Mutating a nanobody against a bacterial L,D-TPase domain protein

The target is a bacterial L,D-TPase catalytic domain-containing protein.

Target sequence: MVVHLSEQKAYFYKGKRLVGESTVSTGKPGFSTPPGRYHVISKDRNHVSSEFGDYVDDYGNIVRSNVDARKDPQPRGTRFDGARMPYCMHFNGGYAMHEGYVPRYAASHGCIRVPKGMAQHFFDASPEGMPVIVRE

Starting nanobody, numbered sequentially along the chain: QVQLVESGGGLVQAGGSLRLSCTASGRDFSNYDFAWFRQAPGKEREFLATVDWRTGSTYYMDSVKGRFTISRDKGKNTVYLQMDSLKPEDTAVYYCTADGSYYSTYVYWGQGTQVTVSS

Predicted structure:
Amino acid sequence: MVVHLSEQKAYFYKGKRLVGESTVSTGKPGFSTPPGRYHVISKDRNHVSSEFGDYVDDYGNIVRSNVDARKDPQPRGTRFDGARMPYCMHFNGGYAMHEGYVPRYAASHGCIRVPKGMAQHFFDASPEGMPVIVRE
Amino acid sequence: QVQLVESGGGLVQAGGSLRLSCTASGRDFSNYDFAWFRQAPGKEREFLATVDWRTGSTYYMDSVKGRFTISRDKGKNTVYLQMDSLKPEDTAVYYCTADGSYYSTYVYWGQGTQVTVSS
């Protein structure tokens, strides 16, 4: 798989043959998805993030939404409720590809968002160890 | 409970200006990106500009850069789109959006406001 950051597109190959392509949304300025040559490290169809989510109270009310648990202070009387990230594939430490909202620009905090439908196709077609190339 | 309410649309002559407002309620938006989109009749929805709520950092599509300015006022929970040098091609329904960009699998949308630019 080859991800073109400038195009906000991913290209899926079987050998040398291009068999699929999709728009994506990668890390926005200040949170850029790092270029490099990686591979699929792990796969989780129904991933729940330990890093990104919401702080919720005992009644389930969202007290603070869309937080980074490593950076955003947890208010007293709240718990961390991890975000659901369907069809998640990690390729570089905490960086992953997963189903998410894909505008026509880089909007994430580093992960590669793939549209509904295509995220499942990529997940089902991508074994662990498959190359993931992120380039400009 | 999250609500995005656009206002400020209307009829304006070519070369004129309008300021759109989007008032957000229903949660803490500290870690959200806000954006403006538009959709002209028979066309696909078009992204225009975005602002990071916390930092105020902005990004514009080339089609509107230099003519449109996105901004926010944290005290009023409001995002603005200042539209200058309007053209008939800018006629569309304009939508405000809010995206929790760390993990969001969806985005919140307003109901839209009509902008009509006459020649």
């Amino acid at each position: 798989m080859v991800v073109h950051l400038s195009e906000q597109k991913a290209y899926f190959y079987k050998g040398k043959r291009l068999v699929g392509e999709s728009t994506v949304s990668t890390g926005k300025p200040g949170f850029s998805t790092p270029p490099g040559r990686y591979h699929v490290i792990s796969k989780d169809r129904n991933h729940v993030s330990s890093e990104f989510g919401d702080y919720v109270d005992d009644y389930g009310n969202i007290v603070r939404s869309n937080v980074d648990a490593r950076k955003d202070p947890q208010p007293r009387g709240t718990r961390f409720d991890g975000a659901r990230m369907p069809y998640c594939m990690h390729f570089n430490g905490g960086y992953a590809m997963h189903e998410g909202y894909v505008p026509r620009y880089a909007a994430s905090h580093g992960c590669i968002r793939v549209p509904k439908g295509m995220a499942q196709h990529f997940f089902d077609a991508s074994p662990e160890g498959m190359p993931v190339i992120v380039r400009e | 409970q999250v609500q995005l309410v656009e206002s400020g649309g209307g009829l304006v002559q070519a070369g004129g200006s309008l300021r759109l407002s989007c008032t957000a309620s229903g949660r803490d938006f500290s870690n959200y990106d806000f954006a403006w989109f538009r959709q002209a009749p028979g066309k696909e929805r078009e992204f225009l500009a975005t602002v990071d709520w916390r930092t105020g950092s902005t990004y514009y599509m080339d089609s509107v850069k230099g003519r449109f300015t996105i901004s926010r006022d944290k005290g009023k929970n409001t995002v603005y789109l200042q539209m200058d040098s309007l053209k008939p091609e800018d006629t569309a329904v304009y939508y405000c959006t809010a995206d929790g960009s760390y993990y969001s699998t969806y985005v919140y949308w307003g109901q839209g406001t009509q902008v009509t630019v006459s020649s």

Every structure and outcome here reflects how a computational model sees the interface, and none comes from a laboratory measurement.

Round 1. The starting binder has no reliable placement on the target, so its Ser101 and Thr105, in the CDR3 loop, have no assignable contacts. What does S101V/T105N do? Prediction: Binding is expected to strengthen greatly, and this design becomes the incumbent, the base for further mutations. The Val101 backbone hydrogen-bonds to target Asn66, and Asn105 bonds to the backbone of target Arg84. Valine may restrain the loop while asparagine supplies a polar anchor, though their contributions cannot be separated.

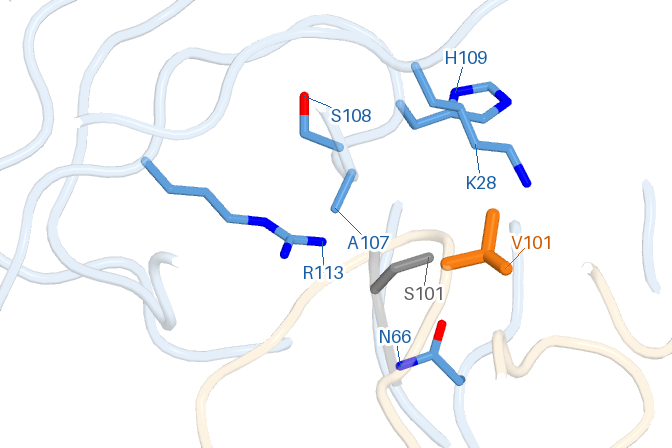
S101V near target Asn66, His109 and Arg113, with the old side chain gray, the new one orange and target residues blue. In every panel, a dashed line is a polar contact in that particular model; the discussion ignores those that don't recur across predictions.

Round 2. Binder Asn31 hydrogen-bonds to target Asn66 and Asp72, Thr50 touches target Tyr105, and Val107 touches target Tyr101. Binder Tyr102 lies against target Phe52, Asn66, Val67, Asp68 and His109. How does N31Q/T50L/Y102I/V107Q fare? Prediction: It comes out far behind in the prediction, with no dependable binding position. Isoleucine may fit the broad tyrosine site poorly, but any of the four mutations could contribute.

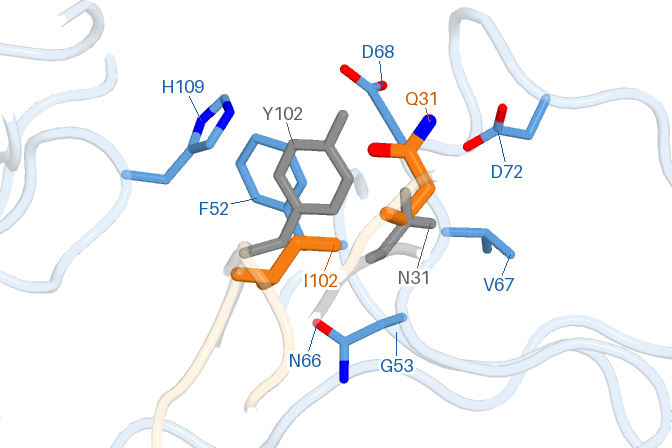
Y102I and N31Q, with target Phe52, Asn66, Asp72 and His109.

Round 3. Binder Tyr32 hydrogen-bonds to target Ser65, Asp33 pairs with target Lys28, and Tyr59 grazes target Tyr105. Binder Tyr103 rests on target Phe52, Gly53, Asn66 and Ala83 and bonds to target Asp54. What follows from Y32R/D33T/Y59H/Y103T? Prediction: Predicted binding is much weaker, and the complex becomes uncertain. Removing an acid beside target Lys28 while adding a neighboring positive charge is one plausible cost.

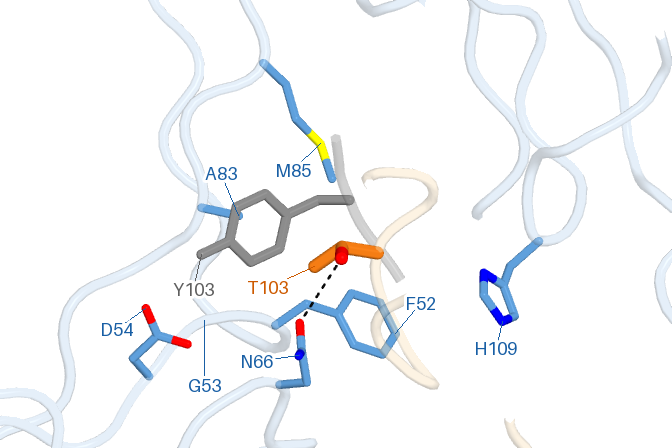
Y103T, with target Phe52, Gly53, Asp54 and Ala83.

Round 4. What if Y102F/Y103N replaces just the binder's adjacent tyrosines, which both touch target Phe52 and Asn66? Prediction: The pair is predicted to weaken binding. Phe102 reproduces the old contacts, while Asn103 keeps a backbone bond to target Asn66 and contact with Ala83 but no longer reaches the target's Phe52, Gly53 or Asp54. That suggests the small polar side chain at 103 is the costlier change.

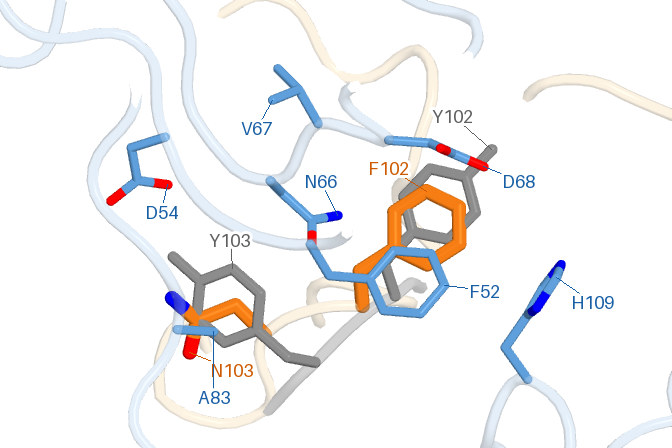
Y102F/Y103N, with target Phe52, Asp54, Asn66 and Ala83.

Round 5. Binder Asp28 brushes target Arg64, Tyr102 and Tyr103 lean on target Asn66, and Ser104 bonds backbone to backbone with target Tyr101. Where does D28T/Y102L/Y103S/S104P land? Prediction: This design is predicted to bind far more weakly. No trustworthy arrangement emerges, perhaps because losing both rings removes too much packing surface at once.

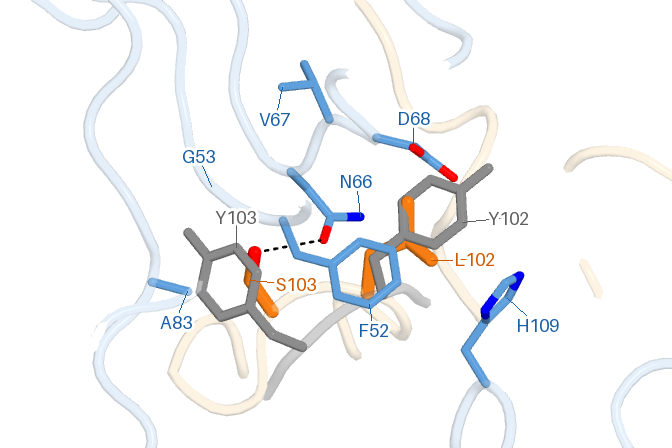
Y102L and Y103S, with target Phe52, Asn66, Ala83 and His109.

Round 6. Binder Val101 and Tyr103 hydrogen-bond through their backbones to target Asn66, while Ser104 and Asn105 bond to the backbones of target Tyr101 and Arg84, respectively. What is the effect of V101S/Y103S/S104P/N105T? Prediction: These mutations are predicted to diminish binding sharply, leaving no clear placement. They undo round 1, which may be explanation enough, so little can be concluded about positions 103 and 104.

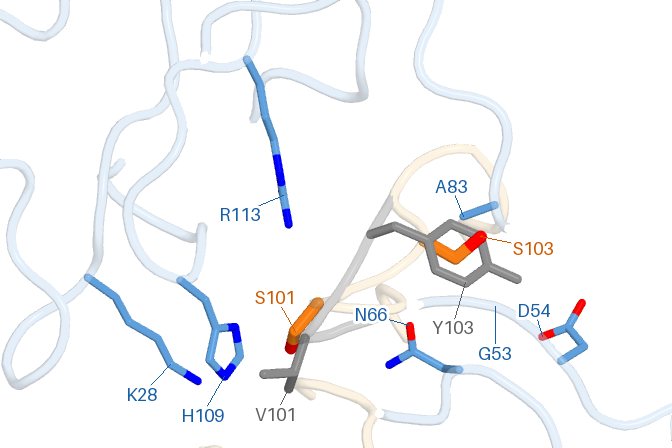
Y103S and V101S, with target Asp54, Asn66, His109 and Arg113.

Round 7. Binder Tyr103 combines packing with a hydrogen bond to target Asp54, and Val107 sits against target Tyr101. How does Y103L/V107F compare? Prediction: It falls far behind the incumbent in the prediction, and its contacts cannot be assigned. Leucine lacks tyrosine's hydroxyl, so the link to target Asp54 may matter in this version of the loop.

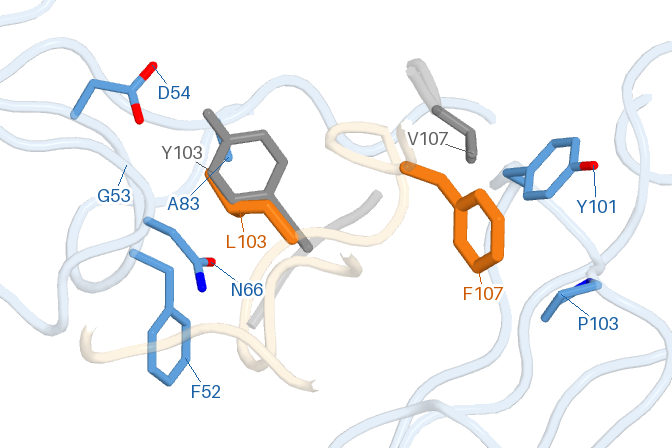
Y103L/V107F, with target Asp54, Asn66, Tyr101 and Pro103.

Round 8. What about Y103L/S104P, which replaces the binder tyrosine bonded to target Asp54 and the serine bonded to the backbone of target Tyr101? Prediction: Predicted binding is again much weaker, with no settled complex. Leucine is the mutation shared with round 7, hinting that it suits this incumbent poorly, although it is not tested alone.

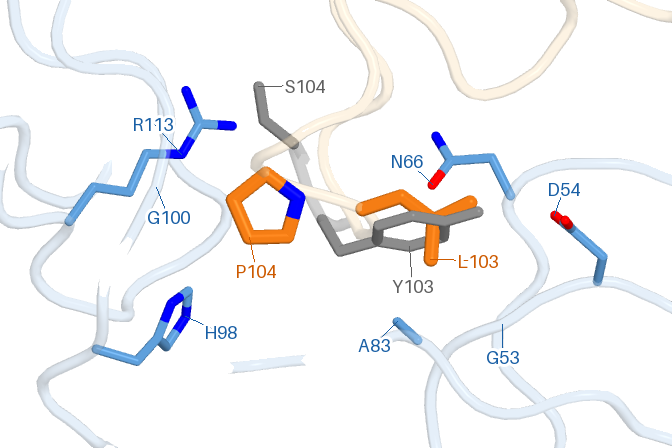
Y103L/S104P, with target Asp54, Asn66, His98 and Gly100.

Round 9. Binder Trp53 and Tyr106 have no consistent target partners, while Ser104 and Val107 both contact target Tyr101. What comes of W53F/S104P/Y106R/V107F? Prediction: The set is predicted to boost binding, and all four mutations join the incumbent. Arg106 forms a salt bridge with target Asp54 and a hydrogen bond to target Ser65. Phe107 spans target Tyr101 and Pro103, Pro104 lightly meets the surface around target Glu99, and Phe53 has no lasting contact. The new charge pair and wider aromatic packing plausibly outweigh losses such as the salt bridge from binder Asp52 to target Lys28.

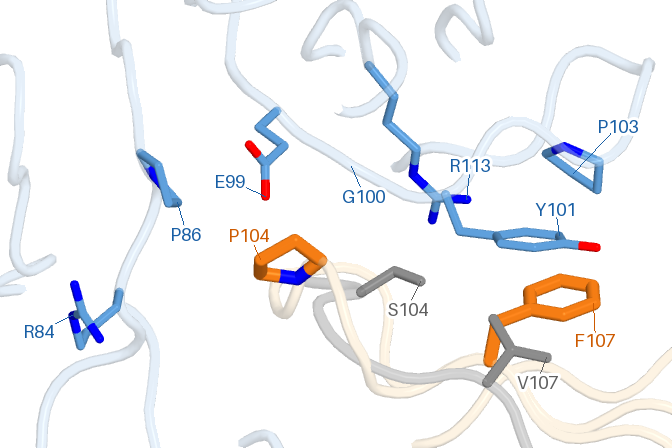
S104P and V107F, with target Glu99, Gly100, Tyr101 and Pro103.

Round 10. Binder Arg54, in CDR2, makes a salt bridge with target Asp72. Binder Tyr103 now covers target Gly53, Asp54 and Ala83, hydrogen-bonding to that aspartate. What does R54L/Y103L do? Prediction: It is predicted to weaken binding greatly. Leu54 has no stable partner, whereas Leu103 still nestles against target Gly53, Asn66 and Ala83. Both mutations remove polar links to target acids, and either loss could be responsible.

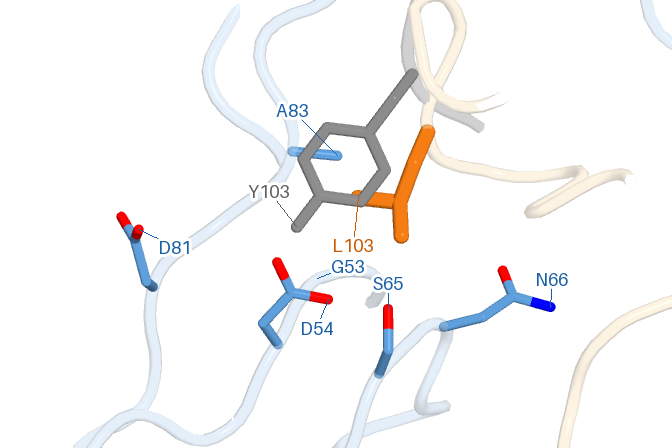
Y103L, with target Gly53, Asp54, Asn66 and Ala83.

Round 11. Binder Phe34 has no regular target contact, Tyr103 and Arg106 both engage target Asp54, and Phe107 covers target Tyr101 and Pro103. How does F34M/Y103S/R106K/F107V turn out? Prediction: The design is predicted to bind much more weakly. Met34 and Ser103 make no sustained contact, Lys106 keeps the salt bridge but loses target Ser65, and Val107 reaches only target Tyr101. Smaller side chains probably thin the interface in several places together.

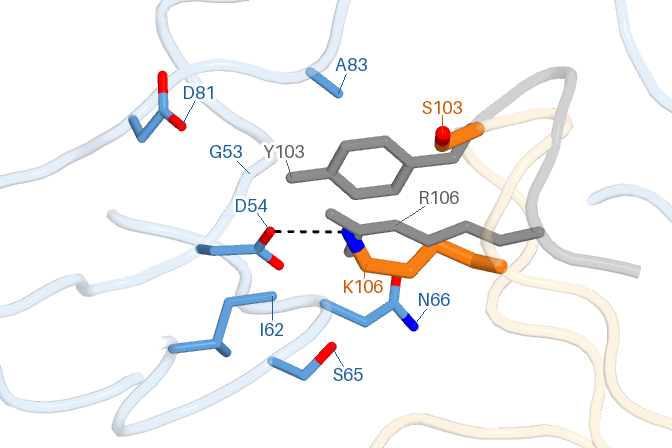
Y103S and R106K, with target Gly53, Asp54, Ser65 and Ala83.

Round 12. Binder Val101 touches target Ser108 and His109, its backbone bonding to target Arg113, and Arg106 holds target Asp54 and Ser65. What happens with V101I/R106K? Prediction: Predicted binding is far weaker. Lys106 retains both partners, Ile101 loses only target Ser108, and binder Arg27 slips off target Ser65. These modest differences do not explain so large a drop.

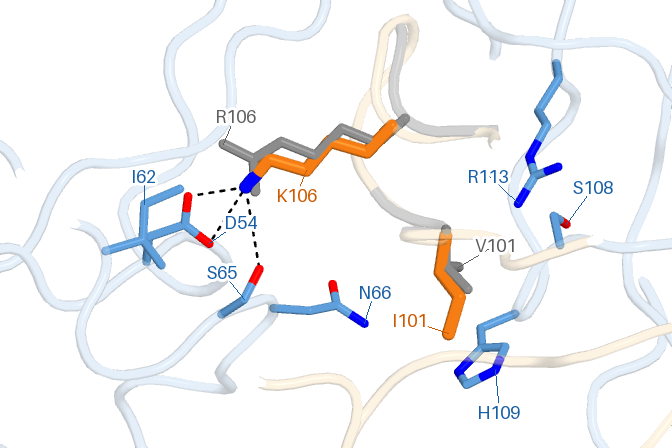
V101I/R106K, with target Asp54, Ser65, Ser108 and His109.

Round 13. Binder Asp99 pairs with target Arg113, and Tyr103 lies over target Gly53, Asp54 and Ala83. What does D99Y/Y103W bring? Prediction: It comes out far behind in the prediction. Tyr99 finds target Tyr105 and Ala107, and Trp103 keeps a bond to target Asp54 while extending to target Gly82. The new contacts apparently fail to repay the lost salt bridge and a lost hydrogen bond from binder Asp33 to target His109.

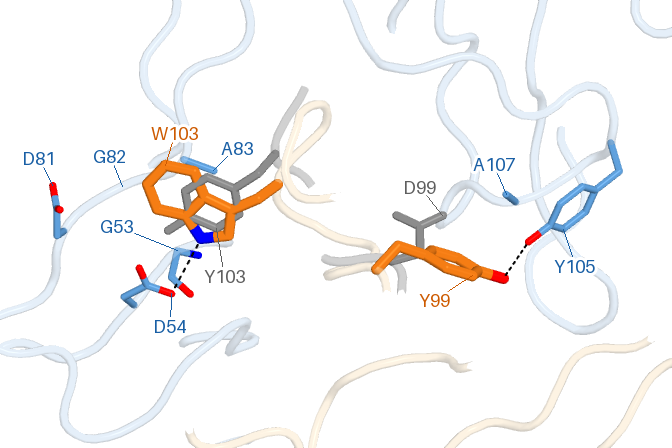
D99Y/Y103W, with target Asp54, Gly82, Tyr105 and Ala107.

Round 14. Binder Arg27 touches target Ser65, while Tyr102 contacts target Phe52 and Asn66 and hydrogen-bonds to target His109. How does R27W/Y102T fare? Prediction: These mutations are predicted to diminish binding. Trp27 adds contact with target Ile62, but Thr102 reaches only target Phe52, and binder Asp28 and Asn31 lose their bonds to the target Ser65 backbone. Both the missing ring and a disturbed CDR1 may contribute.

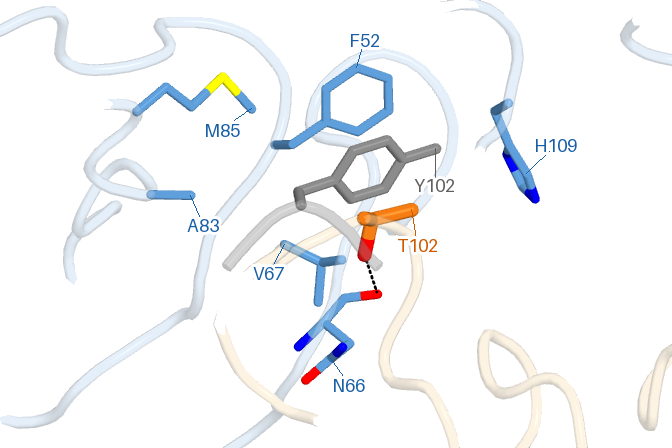
Y102T, with target Phe52, Asn66 and His109.

Round 15. Binder Gly100 only skims target Asn66, and Tyr102 sits among target Phe52, Asn66 and His109. What is the result of G100A/Y102L? Prediction: Predicted binding is weaker. Ala100 rests on target Asn66, and Leu102 keeps tyrosine's packing partners without its hydrogen bond to target His109. Binder Tyr103 also loses its bonds to target Asp54, so nonpolar contact may not make up for the polar links given up.

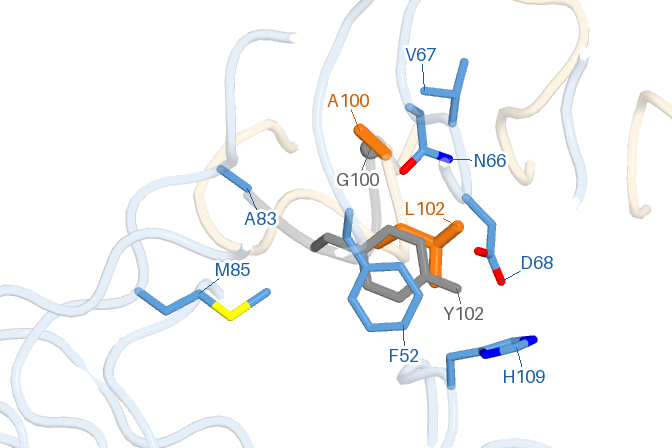
G100A/Y102L, with target Phe52, Asn66, Val67 and His109.

Round 16. What if R106H/F107N replaces the binder arginine that holds target Asp54 and Ser65 and the phenylalanine lying on target Tyr101 and Pro103? Prediction: The variant is predicted to bind far more weakly. His106 scarcely reaches target Asp54, and Asn107 keeps only target Tyr101. Histidine is shorter and mostly uncharged, and asparagine offers little nonpolar surface, so both charge pairing and packing probably suffer.

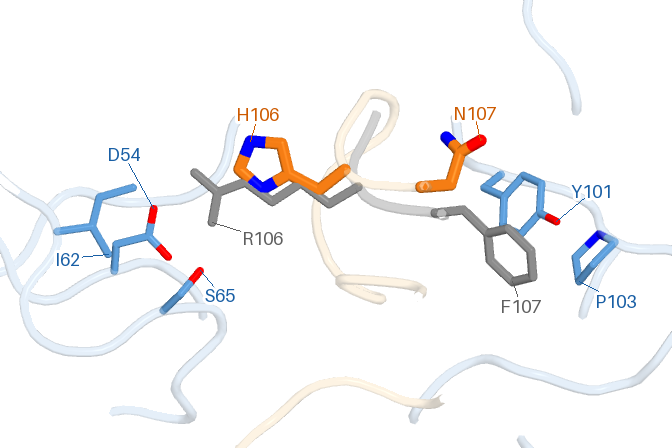
R106H/F107N, with target Asp54, Ser65, Tyr101 and Pro103.

Round 17. Binder Asp28 forms a salt bridge with target Arg64 and bonds to the target Ser65 backbone, while Ser30 grazes the same arginine. Where does D28W/S30N stand? Prediction: It comes out behind in the prediction. Trp28 lies against target Arg64 and Asp72, its backbone bonding to target Ser65, and Asn30 has no persistent contact. An acid may suit this arginine better than a bulky ring does.

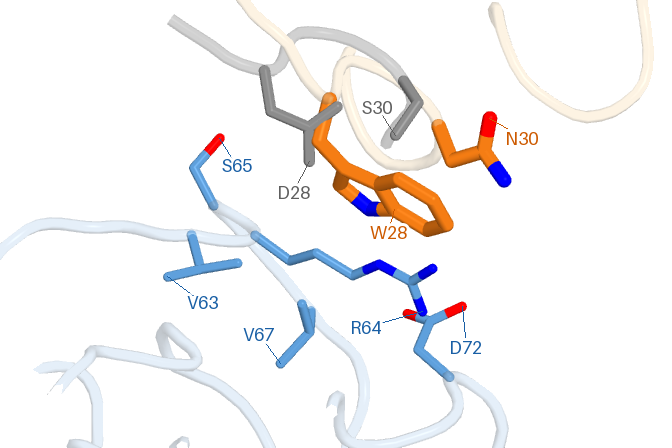
D28W/S30N, with target Arg64, Ser65 and Asp72.

Round 18. Binder Thr55 has no consistent target contact, and Tyr103 touches target Gly53 and Ala83 while hydrogen-bonding to target Asp54. What does T55G/Y103L do? Prediction: The design is predicted to bind more tightly and becomes the incumbent. Leu103 fits against target Gly53, Asn66 and Ala83, while Gly55 has no regular partner. Binder Asn31 gains hydrogen bonds to target Arg64 and Asp72, and Thr50 to target Lys28, though others disappear, including that from binder Tyr102 to target His109. Glycine may let CDR2 settle differently. Leucine may be acceptable here because Arg106 holds target Asp54, unlike in rounds 7 and 8, and binder Arg54 is retained, unlike in round 10.

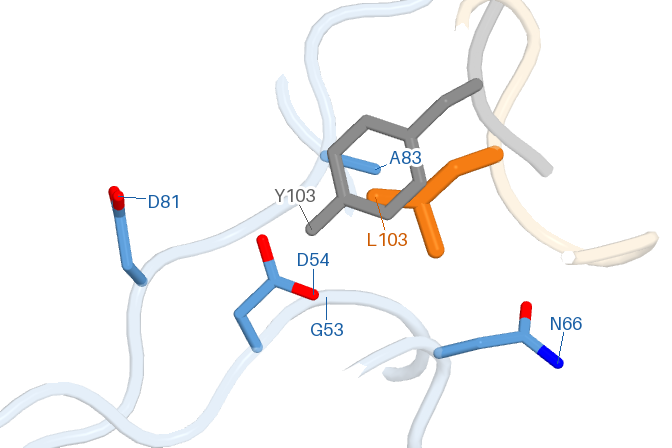
Y103L, with target Gly53, Asp54, Asn66 and Ala83.

The best design overall is that of round 18, which carries W53F/T55G/S101V/Y103L/S104P/T105N/Y106R/V107F. Its interface is modelled with confidence, and its predicted binding is far stronger than that of the starting nanobody.

Final sequence: QVQLVESGGGLVQAGGSLRLSCTASGRDFSNYDFAWFRQAPGKEREFLATVDFRGGSTYYMDSVKGRFTISRDKGKNTVYLQMDSLKPEDTAVYYCTADGVYLPNRFYWGQGTQVTVSS

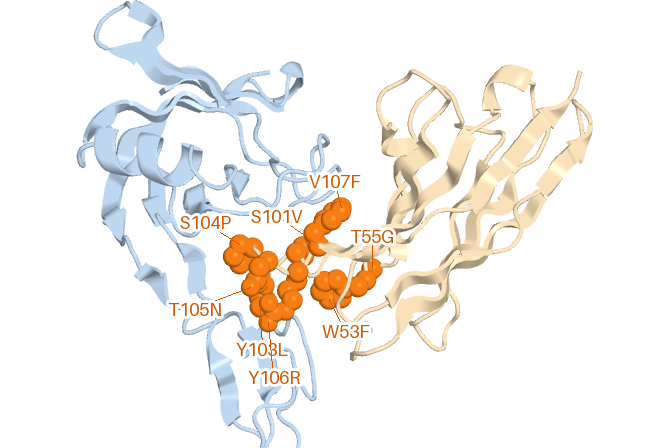
The final complex, with the target pale blue, the binder pale orange and side chains that differ from the start as orange spheres.

What does this target want from a binder? The predictions favor a CDR3 with substantial nonpolar side chains around target Asn66: Val101 against target His109, Tyr102 across target Phe52, Val67 and Asp68, and tyrosine or, in a suitable background, leucine at 103. The backbones of binder positions 101 and 102 hydrogen-bond to that asparagine. Further along, Pro104 meets target Met85, and the ring of Phe107 covers target Tyr101 and Pro103. Framework residues Phe37 and Phe47 add packing against target Tyr105.

Around this core, the predictions favor complementary charges: binder Asp33 with target Lys28, binder Arg54 with target Asp72, binder Asp99 with target Arg113, and binder Arg106 with target Asp54. In CDR1, they favor the polar Asp28, Asn31 and Tyr32, which hydrogen-bond along target Arg64 to Asn66.

They disfavor designs that give up those charge pairs, remove the ring at binder position 102, put a small polar residue at 103, or replace Arg106, even with lysine. Every round changes several residues, so these preferences describe combinations, and a mutation that trails in one setting can be part of a gain in another.